# Design review: an antibody Fv against a HeH/LEM domain-containing protein

The binder covers a mixed surface on a HeH/LEM domain-containing protein from Bacillaceae: a stretch of strand and loop with exposed backbone, an acidic patch, and a helix bearing tryptophans and a lysine.

Target sequence: MAKIIAPNPDFTGVSASLHFVKGEAETEDEWLLQWFKSKGYEVEEQQDSENPQEPEEDLGDLEPKFETENLSAEAIDEQYNKDEIKARLDELEIEYKSSDNKESLIELLKASSK

Starting Fv: VH: QVQLQESGPGLVKPSETLSLTCTVSGFSITNYVLHWVRQAPGKGLEWLGVIFNGGDPYYNTPFTSRLTISVDTSKNQFSLKLSSVTAADTAVYYCARLDDTSSMHWGQGTLVTVSS VL: EIVLTQSPDFQSVTPKEKVTITCRASQSIRSSLHWYQQKPDQSPKLLIKHASTLESGIPSRFSGSGSGTDFTLTINSLEAEDAATYYCQQYYKLPLTFGQGTKLEIK

This is the structural model for those sequences.
Amino acid sequence: MAKIIAPNPDFTGVSASLHFVKGEAETEDEWLLQWFKSKGYEVEEQQDSENPQEPEEDLGDLEPKFETENLSAEAIDEQYNKDEIKARLDELEIEYKSSDNKESLIELLKASSK
Amino acid sequence: QVQLQESGPGLVKPSETLSLTCTVSGFSITNYVLHWVRQAPGKGLEWLGVIFNGGDPYYNTPFTSRLTISVDTSKNQFSLKLSSVTAADTAVYYCARLDDTSSMHWGQGTLVTVSS
Amino acid sequence: EIVLTQSPDFQSVTPKEKVTITCRASQSIRSSLHWYQQKPDQSPKLLIKHASTLESGIPSRFSGSGSGTDFTLTINSLEAEDAATYYCQQYYKLPLTFGQGTKLEIK
Repeated sequence: MAKIIAPNPDFTGVSASLHFVKGEAETEDEWLLQWFKSKGYEVEEQQDSENPQEPEEDLGDLEPKFETENLSAEAIDEQYNKDEIKARLDELEIEYKSSDNKESLIELLKASSK
Repeated sequence: QVQLQESGPGLVKPSETLSLTCTVSGFSITNYVLHWVRQAPGKGLEWLGVIFNGGDPYYNTPFTSRLTISVDTSKNQFSLKLSSVTAADTAVYYCARLDDTSSMHWGQGTLVTVSS
Repeated sequence: EIVLTQSPDFQSVTPKEKVTITCRASQSIRSSLHWYQQKPDQSPKLLIKHASTLESGIPSRFSGSGSGTDFTLTINSLEAEDAATYYCQQYYKLPLTFGQGTKLEIK
């Protein structure tokens, strides 16, 4: 049984089949807990263990094959798709709009590589 | 007195779209988790997908390109559309609602046959 | 995807005998497993929640046990009305999956 905490601590009502009272509900449905986390709810497991979840995943395959430092904007456009460029911008912590076109994303990437 | 009832055509031609509606009474569908499950004749149960709070669907992997689950809140109904059907999609289709005790409330099921 | 494998696929049993059905998960699902009973031309009926919790209204001859990857449904003294197909179902993560089913018949 895990406790789910709504972003609004005064919420009383039904969300995803669970009855919340003053921002709190409980469930045993593990798949449902993941859904609530994805929506900004906090999940508080019934703690009876001193073995907390490991703090963060190792992103060991995050190392990209993305080698753009010596490539022109045209070469980047030819060799990489939009999603690959966005992934690289995310790794570099460079902000972009999800609606930005590929040309704009490439410009952001080239500006950062100096 | 929560009830769920599936409805739709019992016969669908190959390559067309299977379209089913689940009509719900006893609760408002926009706050609940709703499932579709099917069962081919003589076979086991197959989970198709779920929708959360009337707008957030998740589809089983084999169906991600063909399946749409949606709601019509004004009619208190939710729907399944499965495109490009074949004989392998012949099954009894069930709609179901999750309650807050992890129990499912199932409809009676409706047989859909895919045949020329 | 978590695969659930039931055993046996089919069993013909004498009334009053003890029946055991097993379900094995391809990875740990902790205790996130349900057991269903389905009779011909009926919707599935929930028997056991969370591996071992008897659903309200279900006879006490039904019980469930196990955790992790190995689970068991037991019918202590089989009644004629228990002839049905039994399914395990995991609710640990999406997509939700069912075992292939175990059909029980009465001799």

Numbering is sequential along each chain. All structures and changes in binding are computed predictions, unconfirmed by measurement.

At the start, the heavy chain lies along target V14 to H19 and reaches W35 and K39 on the helix. The light chain faces target E28, D29 and E30, and both chains meet at target W31.

## Round 1

With light-chain R30→E, predicted affinity falls sharply. The arginine forms a salt bridge with target E30, whereas the variant cannot be placed reliably. Reversing the charge probably turns attraction to the acidic patch into repulsion.

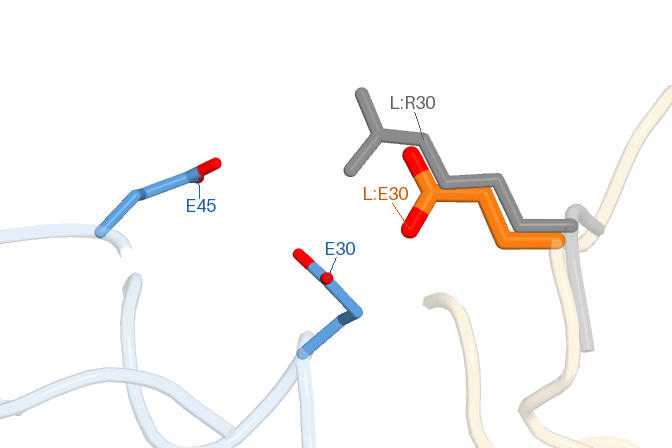
Light-chain R30→E on the lead's pose near target E30 and E45, with the old side chain gray, the new one orange and target residues blue. The close-ups each come from a single predicted structure, whose polar contacts are dashed; the text goes by what most predictions agree on, which may be fewer bonds.

## Round 2

Heavy-chain V50→T + heavy-chain N53→I + light-chain L96→Y ranks far worse. In the current lead, V50 makes no lasting target contact, N53 hydrogen-bonds to target S15 and the A16 backbone, and L96 rests against target W31. The variant has no dependable pose. Isoleucine cannot supply those hydrogen bonds, but this round does not separate the mutations.

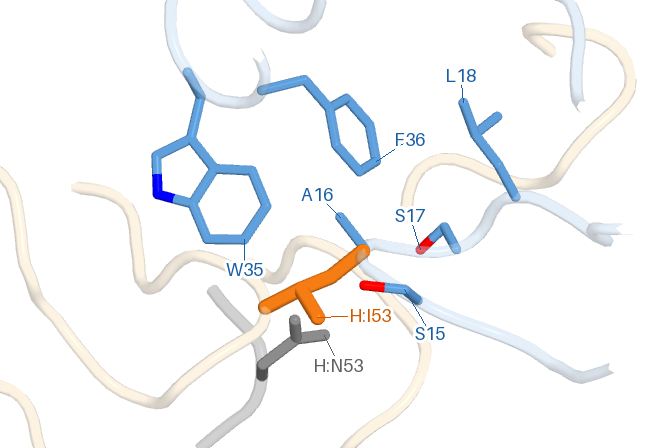
Heavy-chain N53→I on the lead's pose, with target S15, A16 and W35.

## Round 3

Heavy-chain F52→G is strongly disfavored by the calculation. The phenyl ring nestles against target W31, L32 and W35, the hydrophobic face of the helix. Glycine leaves nothing to cover that face, which likely explains why no convincing complex emerges.

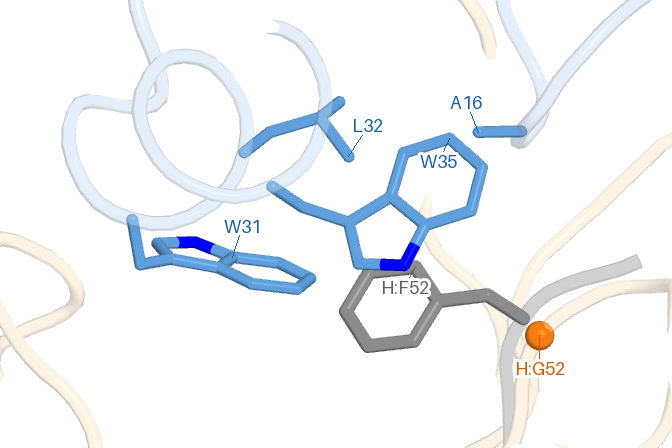
Heavy-chain F52→G on the lead's pose, with target W31, L32 and W35.

## Round 4

Heavy-chain N53→Y greatly decreases predicted affinity and leaves the binder's placement uncertain. Tyrosine can form hydrogen bonds, but its hydroxyl sits beyond a bulky ring, probably too far out to replace the compact amide beside target S15 and A16.

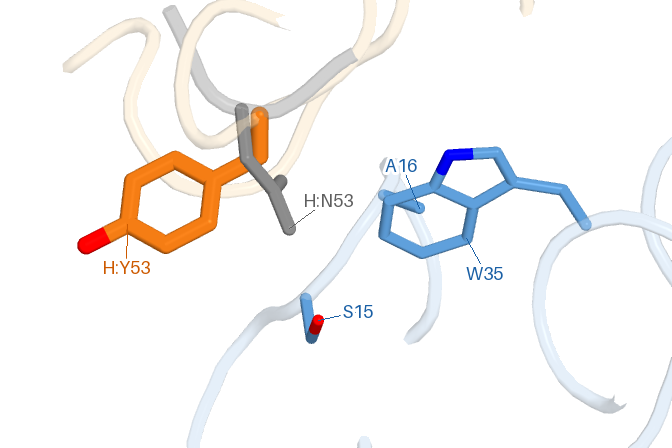
Heavy-chain N53→Y on the lead's pose, with target S15, A16 and W35.

## Round 5

With heavy-chain D56→G + light-chain Y91→V + light-chain Y92→I, the modelled interface deteriorates severely. D56 provides a hydrogen bond to target W35 and a salt bridge to K39, while the tyrosines cover target D29 to W31. Losing the carboxylate, the rings or both could explain the lack of a reliable pose.

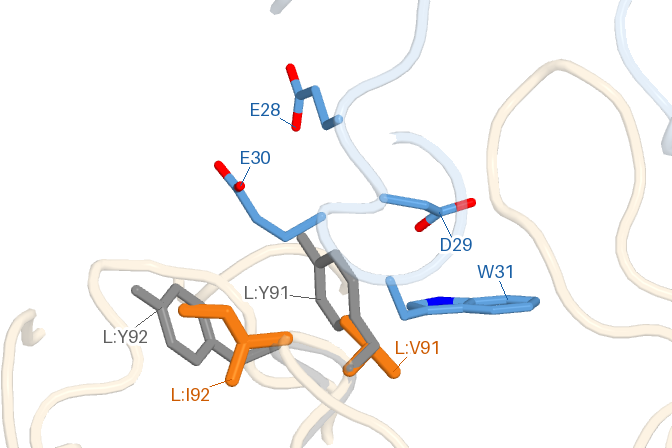
Light-chain Y91→V + Y92→I on the lead's pose, with target E28 to W31.

## Round 6

Heavy-chain S102→H increases predicted affinity and becomes the current lead. Serine hydrogen-bonds to target D29, whereas histidine only grazes target L18, T27 and D29.

The benefit may be indirect. Light-chain S32 now hydrogen-bonds to target D29, and light-chain Y92 gains a backbone hydrogen bond with target E30. Heavy-chain D100 moves its packing from target L18 to V14, while heavy-chain H35 and F52 lose target W31 and L32, respectively.

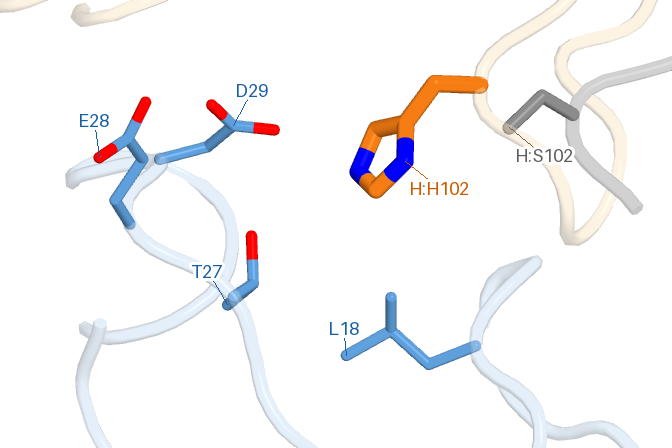
Heavy-chain S102→H with target L18, T27, E28 and D29.

## Round 7

Heavy-chain D100→L + light-chain Y92→N + light-chain L96→G ranks far worse than the current lead. D100 lies against target V14 and H19, Y92 against target E30, and L96 against target W31. Disturbing all these sites may cost too much packing, though there is no trustworthy new pose to inspect.

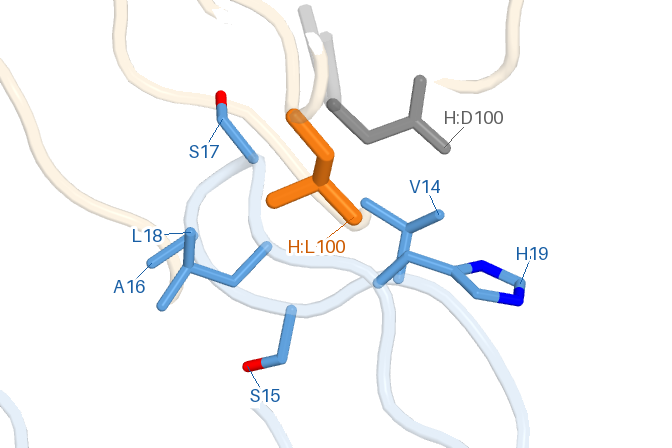
Heavy-chain D100→L on the lead's pose, with target V14 to H19.

## Round 8

For light-chain S31→Y, predicted affinity decreases. Serine brushes target E28, tyrosine finds no steady partner, and heavy-chain N53 stops packing against target A16. The ring adds bulk without contact, but these small changes do not clearly explain the decline.

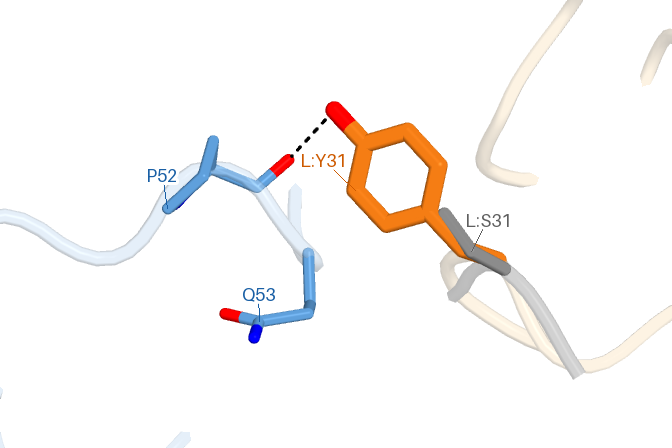
Light-chain S31→Y in the variant's pose, with target P52 and Q53.

## Round 9

Light-chain S32→H + Y91→N + K93→R is disfavored by the calculation. H32 trades serine's hydrogen bond to target D29 for one to the E28 backbone. N91 hydrogen-bonds to target D29 in place of tyrosine's packing, and R93 only skims target E30, which lysine lies against.

The pose shifts, heavy-chain D100 leaves target V14, and light-chain Y92 loses its backbone bond with target E30. These losses may outweigh the new polar contacts.

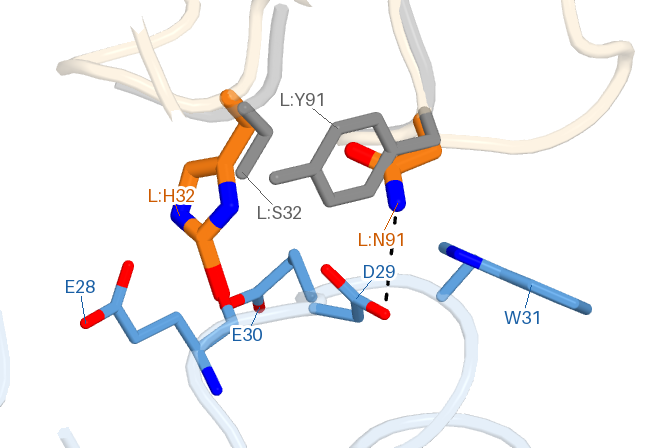
Light-chain S32→H + Y91→N in the variant's pose, with target E28 to W31.

## Round 10

Light-chain S31→T leaves predicted affinity essentially unchanged and is not carried forward. Threonine turns a glancing contact with target E28 into a hydrogen bond. That bond may be worth little because both partners could bond to water instead.

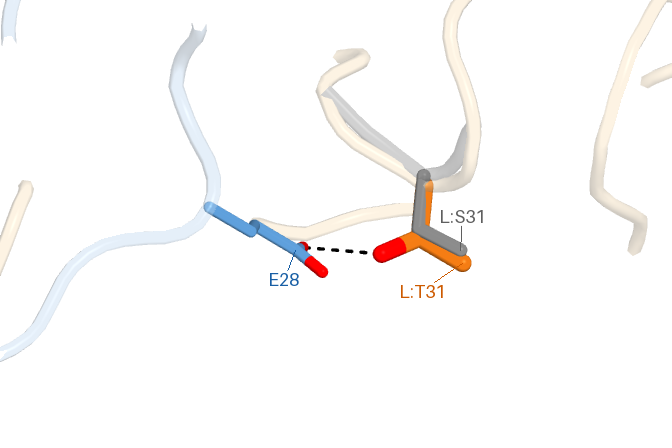
Light-chain S31→T in the variant's pose, with target E28.

## Round 11

After light-chain R30→G + S32→R + K93→Y, predicted affinity falls steeply. In the current lead, R30 just reaches target E28, S32 hydrogen-bonds to target D29, and K93 lies along target E30. Arginine may crowd the space serine occupies, but without a credible pose the cause stays open.

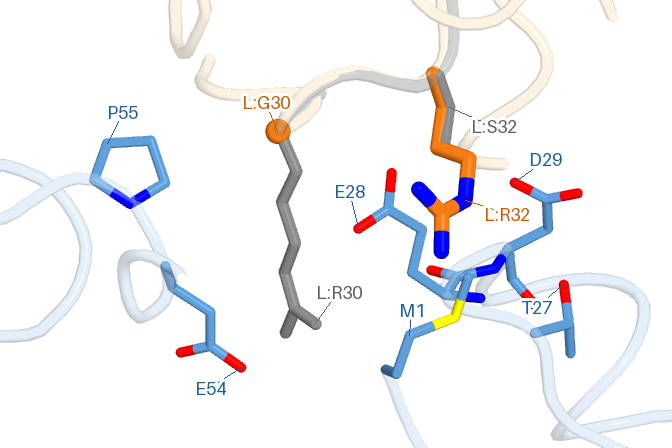
Light-chain R30→G + S32→R on the lead's pose, with target T27, E28 and D29.

## Round 12

Heavy-chain N53→V + heavy-chain L98→K + light-chain L94→W ranks about level with the current lead, which is retained. The pose, however, is different. V53 loses asparagine's bonds to target S15 and A16. K98 leaves target S17 and W31 for a salt bridge with target D77, and W94 leaves target W31 for target S72, A73, E74 and K110. The tie therefore does not show that the original site tolerates these mutations.

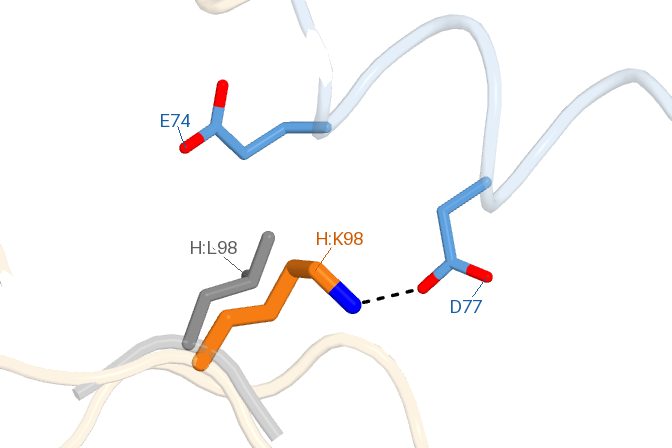
Heavy-chain L98→K in the variant's pose, with target E74 and D77.

## Round 13

Heavy-chain N31→R + heavy-chain Y58→L + light-chain Y92→D is heavily disfavored, and its pose is unresolved. N31 hydrogen-bonds to the target V14 backbone, Y58 leans on target W35, and Y92 covers target E30. Aspartate beside the acidic patch is a plausible liability, although it is not tested alone.

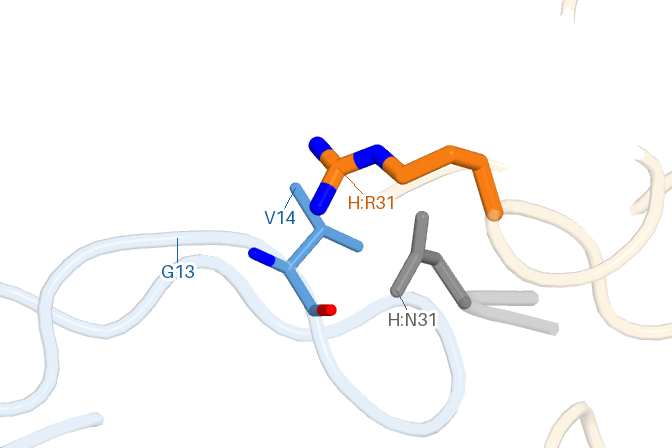
Heavy-chain N31→R on the lead's pose, with target G13 and V14.

## Round 14

With heavy-chain N31→G + heavy-chain L98→N + light-chain E55→L, the modelled interface deteriorates. G31 keeps its backbone bonds with target A16 and S17 but loses V14. N98 keeps its backbone bond to target S17 but no longer packs there. Light-chain position 55 has no steady contact either way.

Among other shifts, heavy-chain H102 settles against target E28 and D29, while light-chain S32 loses its bond to target D29. Thinner packing along the strand and loop may contribute to the decline.

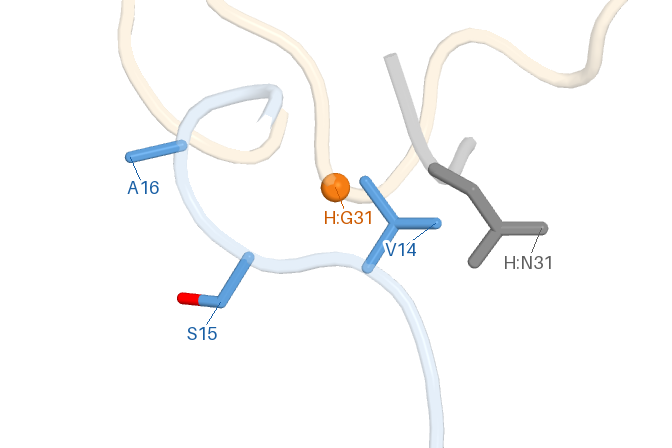
Heavy-chain N31→G with target V14, S15 and A16.

## Round 15

Light-chain S31→T + Y91→W + L94→Y ranks far worse and yields no well-defined complex. S31→T is neutral alone, so suspicion falls on the others. Y91 sits against target D29 and L94 against target W31, where larger side chains may not fit.

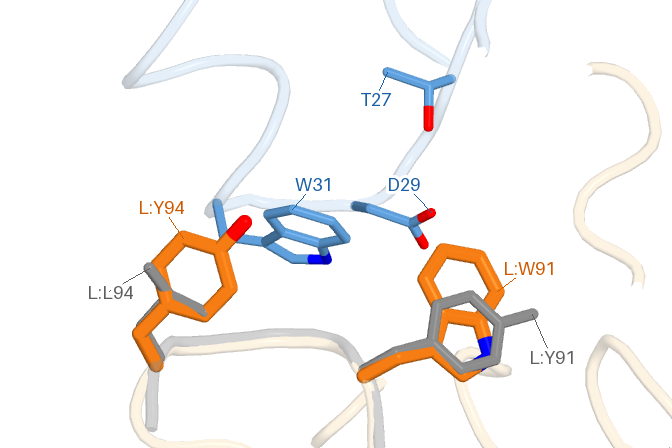
Light-chain Y91→W + L94→Y on the lead's pose, with target T27, D29 and W31.

## Round 16

Heavy-chain N53→I alone brings a large fall in predicted affinity, with no reliable pose. Its branched, nonpolar side chain cannot hydrogen-bond to target S15 or A16. No variant with isoleucine, tyrosine or valine here holds the original pose, which suggests a need for the small amide.

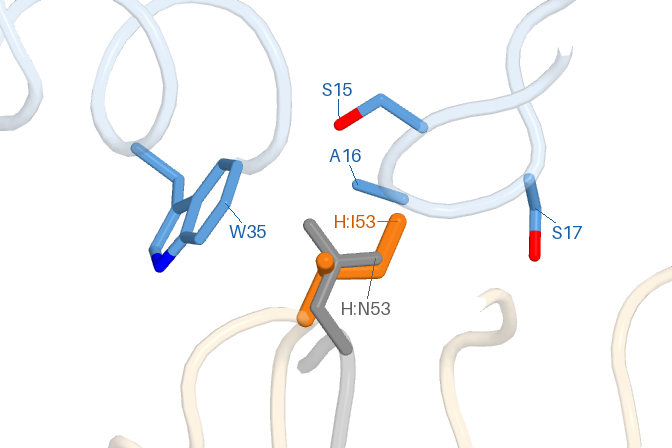
Heavy-chain N53→I on the lead's pose, with target S15, A16, S17 and W35.

## Round 17

With light-chain Y91→R + K93→T + L96→P, predicted affinity rises, and the variant becomes the current lead. R91 keeps the backbone hydrogen bond to target W31 but gives up packing against target D29, which light-chain Y92 takes over. T93 contacts target E30 as lysine does, and P96 loses leucine's contact with target W31.

Arginine may complement the acidic patch, though it forms no salt bridge. The contacts do not clearly explain the gain, and no single mutation can be credited.

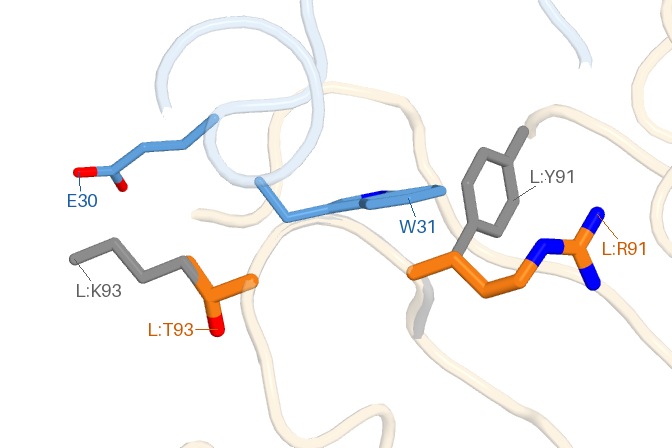
Light-chain Y91→R + K93→T in the variant's pose, with target E30 and W31.

## The final design and what the target wants

The best design is the round 17 variant, carrying heavy-chain S102→H and light-chain Y91→R + K93→T + L96→P. It ranks far better than the start, and its interface is predicted with confidence.

Final Fv: VH: QVQLQESGPGLVKPSETLSLTCTVSGFSITNYVLHWVRQAPGKGLEWLGVIFNGGDPYYNTPFTSRLTISVDTSKNQFSLKLSSVTAADTAVYYCARLDDTHSMHWGQGTLVTVSS VL: EIVLTQSPDFQSVTPKEKVTITCRASQSIRSSLHWYQQKPDQSPKLLIKHASTLESGIPSRFSGSGSGTDFTLTINSLEAEDAATYYCQQRYTLPPTFGQGTKLEIK

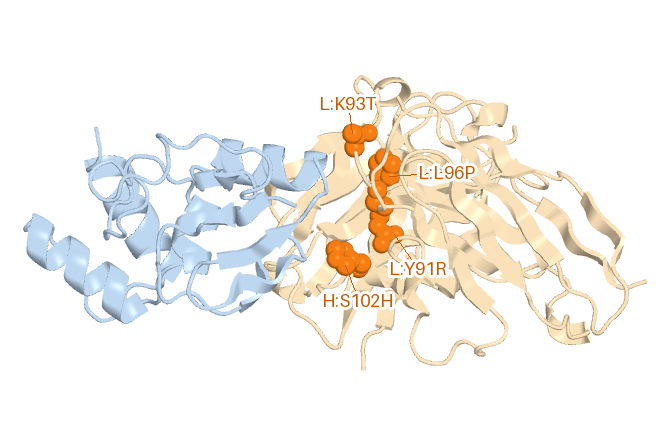
The final complex, with the target pale blue, the binder pale orange and side chains that differ from the start as orange spheres.

On the heavy chain, single mutations show that the predictions favor a hydrophobic ring at position 52, against target W31 and W35, and asparagine at 53, bonding to target S15 and A16. They also prefer histidine to serine at 102. Combined mutations give weaker grounds for keeping heavy-chain N31 and L98 along target V14 to S17, and heavy-chain D56 opposite target K39.

On the light chain, the favored arrangement has small polar residues at 31 and 32, tyrosine at 92 across the acidic patch, and leucine at 94 against target W31. Light-chain R91, T93 and P96 are supported only as a set.

The predictions argue against negative charge at light-chain 30, a bulky ring at light-chain 31, and removing either the ring of heavy-chain F52 or the amide of heavy-chain N53.